# Shaping a nanobody against acylphosphatase

The target is acylphosphatase from Halobacillus, a small enzyme that hydrolyses acyl phosphates. The site spans two loops, neighbouring helical surface and one strand residue.

Target sequence: MPRKHLVFHGRVQGVGFRATAQSLAKQHSLTGWVKNKEDGTVELEAEGDDQALQSFYEEIKDGPSPFIKIETIDEQHYEDEKGHRKFKVLY

Starting nanobody (VHH): QLQLVESGGGLVQAGGSMRLSCAASGSISGYIMGWHRQAPGKQRELVAAIDGSIALYDDSVKGRFTISRDNTKNTVYLQMNSLKVEDTAVYYCARYPPFSSGPDYWGQGTQVTVSS

Structure prediction before any mutation:
Amino acid sequence: MPRKHLVFHGRVQGVGFRATAQSLAKQHSLTGWVKNKEDGTVELEAEGDDQALQSFYEEIKDGPSPFIKIETIDEQHYEDEKGHRKFKVLY
Amino acid sequence: QLQLVESGGGLVQAGGSMRLSCAASGSISGYIMGWHRQAPGKQRELVAAIDGSIALYDDSVKGRFTISRDNTKNTVYLQMNSLKVEDTAVYYCARYPPFSSGPDYWGQGTQVTVSS
């Protein structure tokens, strides 16, 4: 199954982004993880059906709350999976 | 249909304080709630939002305004201190649907006028 690796820049830490991303990923039946990075960005990896990944990406890019302001996203797409079984918030 | 009704607006001197209330006709628990304002000739702008224990403020009001909520009363508050003439606007209560940056319900608004 395909996999996306995303790094979100902007007002993305301290604004409920990780919990929001986890809820949205679960709604799309995606597995993977999300974490805050020390540089102020949020890093996320999701794997699942190609259409579900694209829908998740478009919804999160559109701003999934008034608290979250995404300025740029660094996106990488992979055809190989890592076999994530859940969508976890990492610390 | 959820209804939001603002109250507490009026005329106040610069440097004064005012508390706005927003009564919801149904449960607001679990929703992000916000206050927006629209000054004459300007676009409606987000003033403050609250999601559980996390609050966001526009830079122009940070340190002067406080958003809070009482889920048992389905009510959202905006405490406005150190009011400035620039704070003169119609203030709107809003509810955000899940996973959205834009509200799905608005109140009718309450006028706040700050005189010098």

All structures and outcomes here are predicted by a model, and none comes from an experiment. Numbering runs sequentially along each chain, without an antibody scheme. Residues belong to the nanobody unless marked as the target's. Each candidate is built on the best design so far and compared with it.

## CDR3 and the edge of CDR2

Problem 1. I54 grazes target F67, and S100 shares a backbone hydrogen bond with target P64. What does I54L+S100R do?

Solution. Predicted binding hardly moves, so the starting design stays. L54 packs against target V15 and F67, while R100 loses the hydrogen bond and only skims that loop. Gain and loss may cancel.

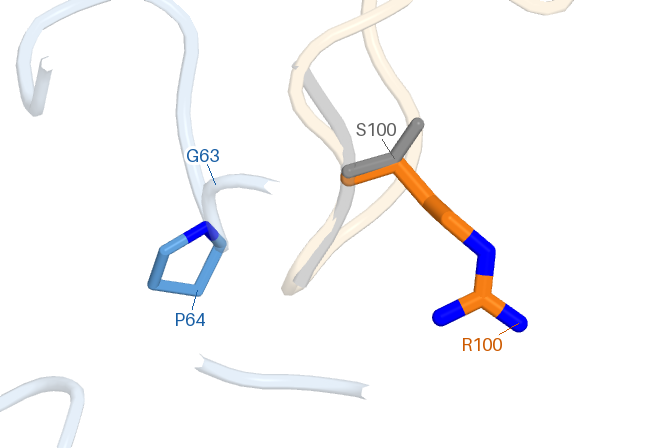
S100R near target G63 and P64, with the old side chain gray, the new one orange and target residues blue. Each close-up shows one of several predicted models, with close polar atoms joined by dashes; the text follows the consensus of the predictions, so the two can differ.

Problem 2. A55 brushes target F67, and F99 rests on target T20, S23 and L24. How does A55T+F99L fare?

Solution. Binding is predicted to stay about level, and neither change is kept. T55 remains peripheral, and L99 packs only against target L24, which apparently suffices here.

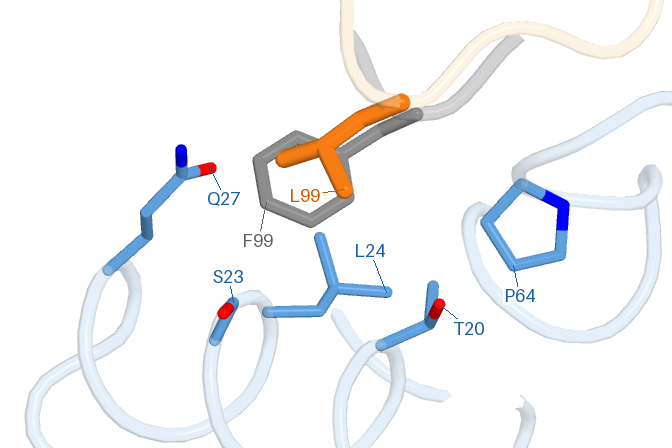
F99L beside target T20, S23, L24, Q27 and P64.

Problem 3. Y96 lies against target P66, and F99 against the target helix carrying L24. What follows from Y96N+F99L?

Solution. The pair is predicted to diminish binding and is dropped. No reliable complex emerges. Since F99L is tolerated in candidate 2, losing the ring against proline is the likelier cause.

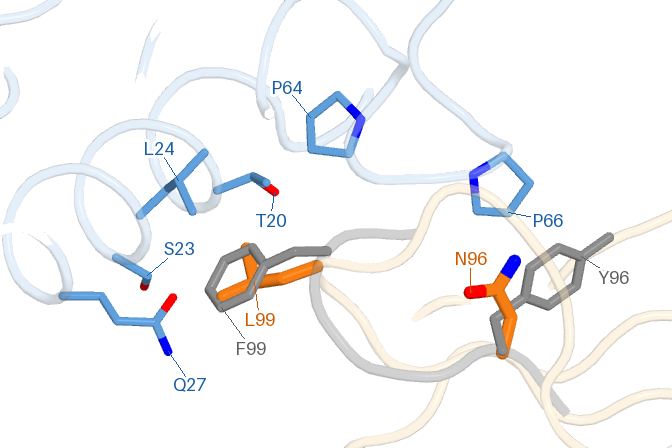
Y96N+F99L laid onto the earlier design's pose, with target T20, S23, L24, Q27, P64 and P66.

Problem 4. S100 and S101 form backbone hydrogen bonds with target P64 and G63, respectively. What about S100N+S101G?

Solution. This candidate is predicted to diminish binding and is set aside. Its placement is uncertain. Glycine's flexibility may loosen the backbone that makes these bonds, though neither change is tested alone.

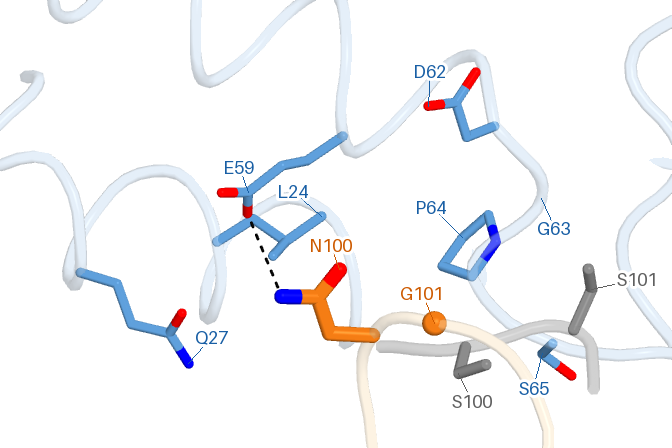
S100N+S101G with target L24, Q27, E59 and D62 through S65.

Problem 5. I54 just reaches target F67, while S101 bonds to and packs against target G63. What does I54L+S101N bring?

Solution. It is predicted to boost binding, and both changes carry forward. L54 meets target V15 and F67, while N101 hydrogen-bonds to target D62's backbone and rests on target S65. Added hydrophobic contact and asparagine's longer polar reach may both contribute.

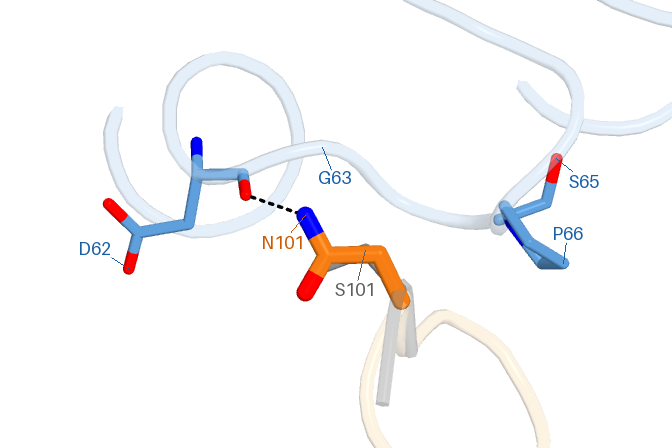
S101N among target D62, G63, S65 and P66.

## Hydrophobic contacts and their borders

Problem 6. L56 packs against target R11 and F67, and S100 bonds to target P64. How does L56K+S100R compare?

Solution. It is predicted to diminish binding sharply and is discarded. The model cannot place it confidently. S100R is tolerated in candidate 1, so suspicion falls on K56, which would bring positive charge beside target R11.

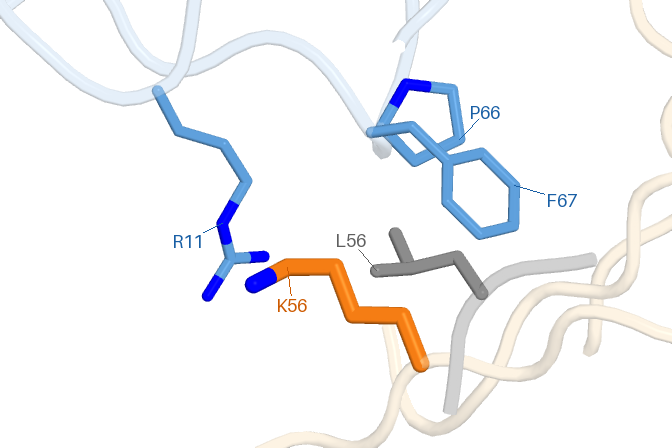
L56K beside target R11, P66 and F67.

Problem 7. I50 skims target F67, and F99 now covers target T20, S23, L24 and Q27. What happens with I50L+F99D?

Solution. These changes are predicted to diminish binding greatly, and neither stays. There is no dependable pose, but a short, charged aspartate plausibly makes a poor cover for target L24.

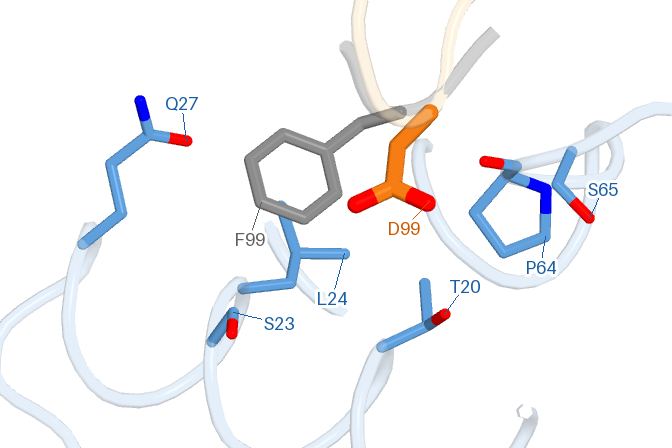
F99D laid onto the earlier design's pose, with target T20, S23, L24, Q27, P64 and S65.

Problem 8. A55 lightly touches target F67, and S100 pairs with target P64's backbone. What does A55T+S100R do?

Solution. Predicted binding is essentially unchanged, so the pair is not kept. R100 retains the backbone bond and adds a salt bridge to target E59, and N101 gains packing against target P66. Perhaps offsetting this, L56 loses target R11 and N101 loses its bond to target D62.

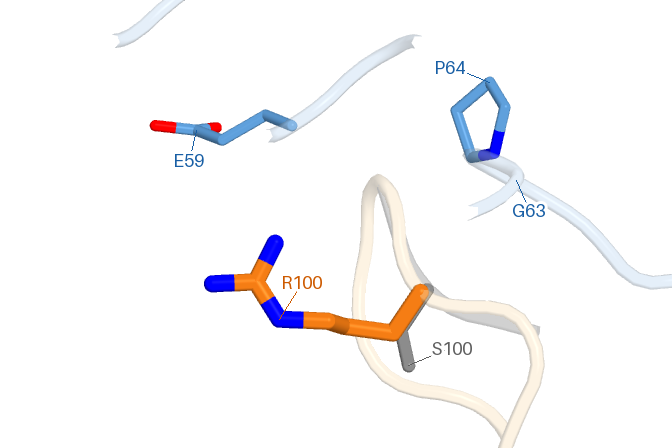
S100R with target E59, G63 and P64.

Problem 9. Starting from those same contacts with target F67 and P64, how does A55R+S100K fare?

Solution. Predicted to boost binding, it becomes the best design so far. R55 still only grazes target F67, and K100 keeps the backbone bond, so the contacts do not explain the gain.

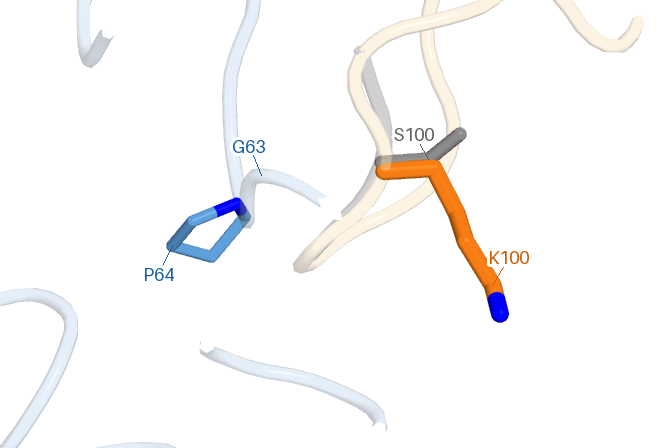
S100K beside target G63 and P64.

## Around target F67

Problem 10. I50 brushes target F67, and L54 lies against target V15 and F67. What follows from I50V+L54S?

Solution. The pair is predicted to diminish binding and is dropped. V50 remains marginal, while S54 loses target V15 and scarcely reaches target F67. Small, polar serine probably leaves this hydrophobic patch uncovered.

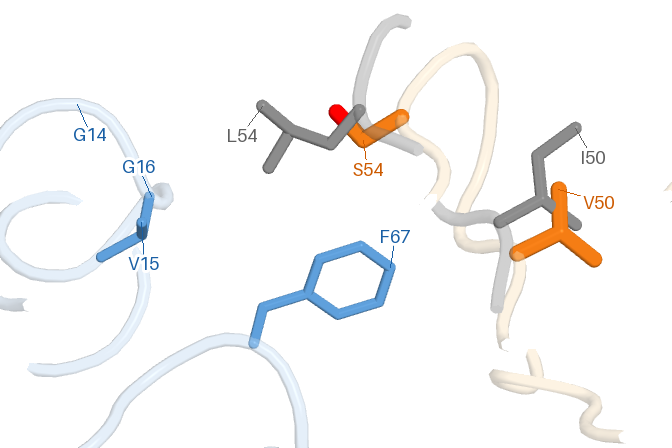
I50V+L54S with target G14, V15, G16 and F67.

Problem 11. A49 and L56 both press against target F67. What is the effect of A49V+L56Y?

Solution. It is predicted to diminish binding severely and is not retained. No trustworthy pose results. Either larger side chain could crowd target F67.

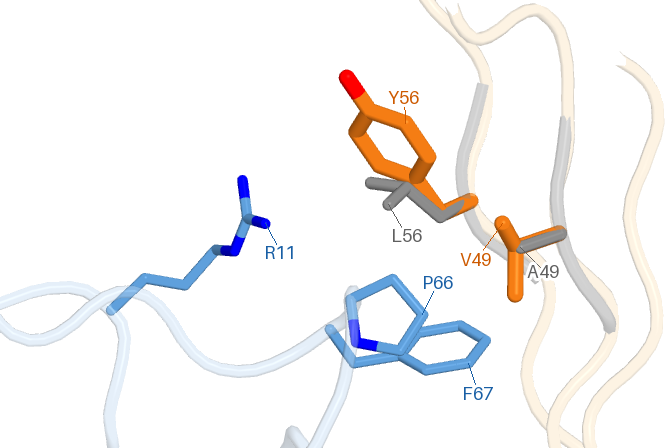
A49V+L56Y laid onto the earlier design's pose, with target R11, P66 and F67.

Problem 12. R55 skims target F67, and F99 spans target T20, S23, L24 and Q27. What about R55L+F99L?

Solution. Together they are predicted to diminish binding, so both revert. Each leucine touches the same residues as its predecessor, leaving the cause unclear. F99L is tolerated in candidate 2, so R55L or the altered background may matter.

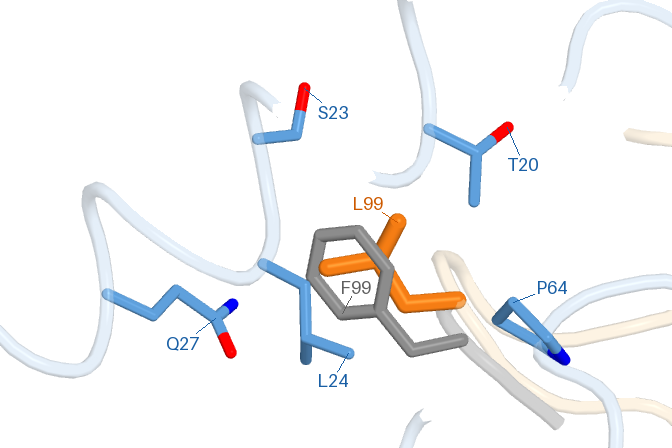
F99L against target T20, S23, L24, Q27 and P64.

Problem 13. With A49 and L56 still packed against target F67, how does A49R+L56F compare?

Solution. This candidate is predicted to diminish binding steeply and is discarded. Its position on the target is unresolved. Excess bulk is again plausible, though neither position can be blamed alone.

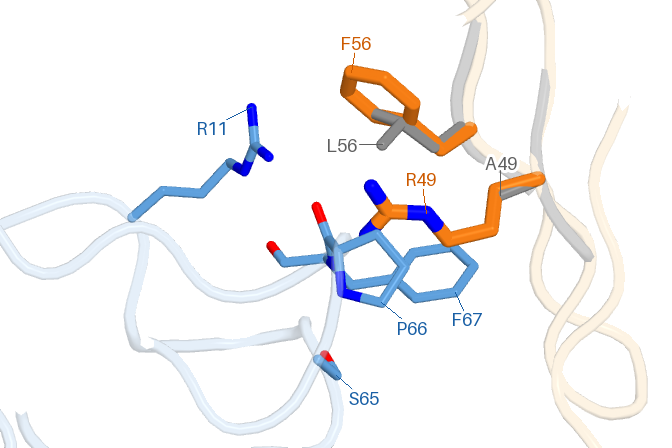
A49R+L56F laid onto the earlier design's pose, with target R11, S65, P66 and F67.

Problem 14. R55 grazes target F67, and G102 has no lasting target contact. What does R55I+G102T do?

Solution. The pair is predicted to boost binding and carries forward. I55 remains peripheral and T102 makes no steady contact, so the interface offers no explanation. Replacing glycine might stiffen CDR3.

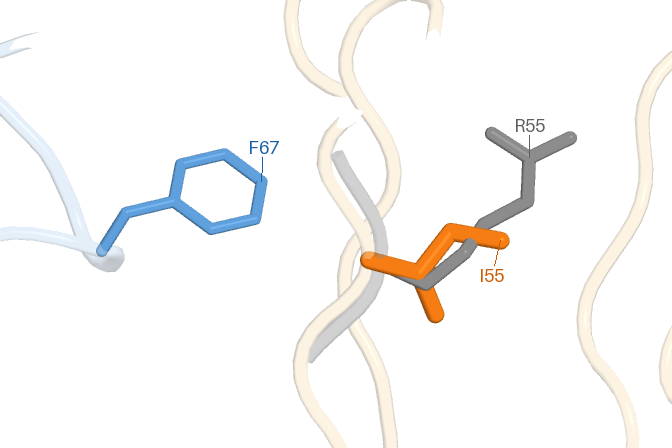
R55I beside target F67.

Problem 15. L54 covers target V15 and F67, and I55 brushes the latter. What happens with L54V+I55Y?

Solution. These changes are predicted to diminish binding and are left behind. V54 keeps both partners and Y55 stays marginal. Shorter valine may fit less snugly, but the contacts show no clear cause.

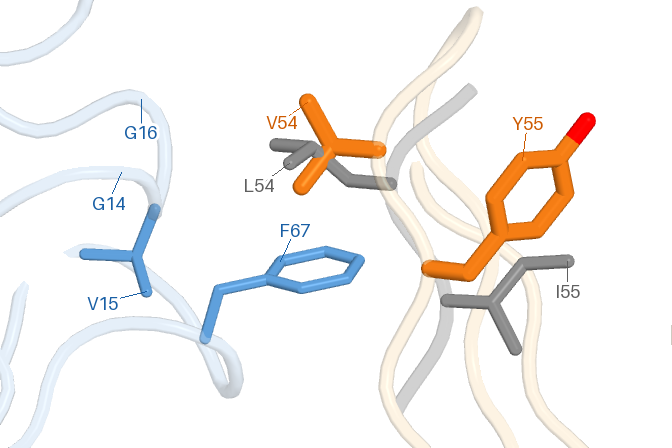
L54V+I55Y with target G14, V15, G16 and F67.

## The target loop and helix facing CDR3

Problem 16. L56 meets target R11 and F67. N101 bonds to the backbone of target D62 and G63 and packs against target G63 and S65. How does L56I+N101T fare?

Solution. It is predicted to diminish binding greatly and is rejected. No convincing complex is modelled. Both new residues branch next to the backbone, which may disturb packing at 56 or hydrogen bonding at 101.

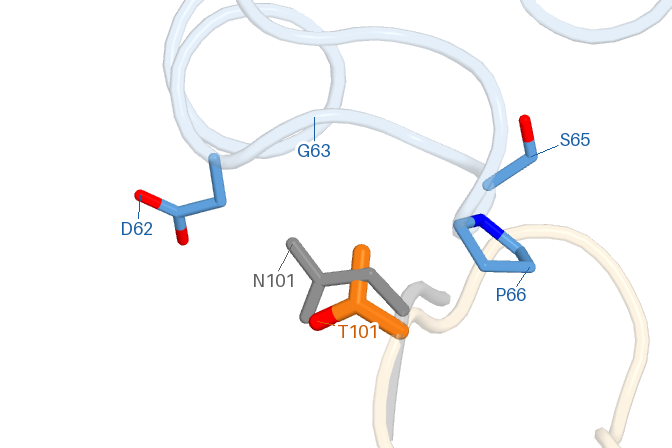
N101T among target D62, G63, S65 and P66.

Problem 17. Y96 rests on target P66, and F99 on target T20, S23, L24 and Q27. What follows from Y96F+F99S?

Solution. The pair is predicted to diminish binding sharply, and neither change stays. F96 still packs against target P66, now joined by N101, but S99 merely grazes target L24 and P64. Lost helix coverage is the likely cause.

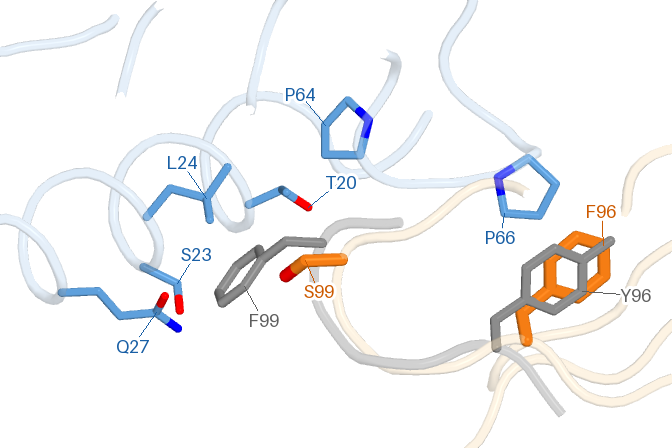
Y96F+F99S with target T20, S23, L24, Q27, P64 and P66.

## The whole interface

Candidate 14 is the best overall, with predicted binding far better than that of the start. It carries I54L+A55I+S100K+S101N+G102T.

Final sequence: QLQLVESGGGLVQAGGSMRLSCAASGSISGYIMGWHRQAPGKQRELVAAIDGSLILYDDSVKGRFTISRDNTKNTVYLQMNSLKVEDTAVYYCARYPPFKNTPDYWGQGTQVTVSS

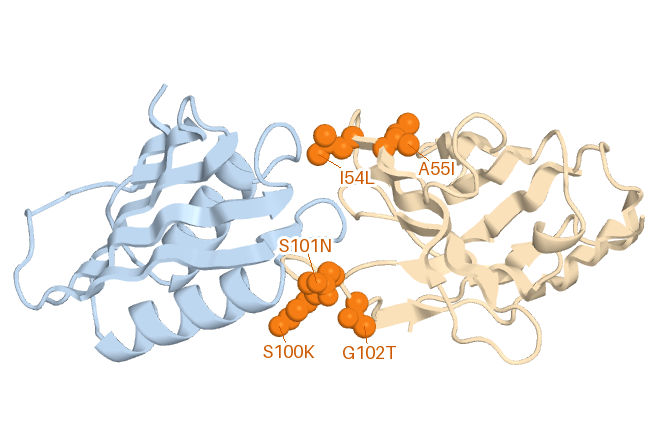
The final complex, with the target pale blue, the nanobody pale orange and side chains that differ from the start as orange spheres.

The predictions favor a close fit around target F67, supplied by I32, A49, D51, L54 and L56. They prefer a small residue at 49 and leucines at 54 and 56, which also reach target V15 and R11, respectively.

In CDR3, they favor an aromatic ring at 96 against target P66 and a large hydrophobic side chain at 99 across the helix. Position 100 bonds to target P64 through its backbone and accepts serine or a long, positive side chain, while asparagine at 101 suits the backbone of target D62 and G63. Contacts give no clear rule for 55 or 102.

Because changes come in pairs, these preferences are inferences. On that basis, the predictions favor avoiding extra bulk at 49 and 56, positive charge at 56, small polar residues at 54, 96 and 99, glycine at 101, and branching next to the backbone at 56 and 101.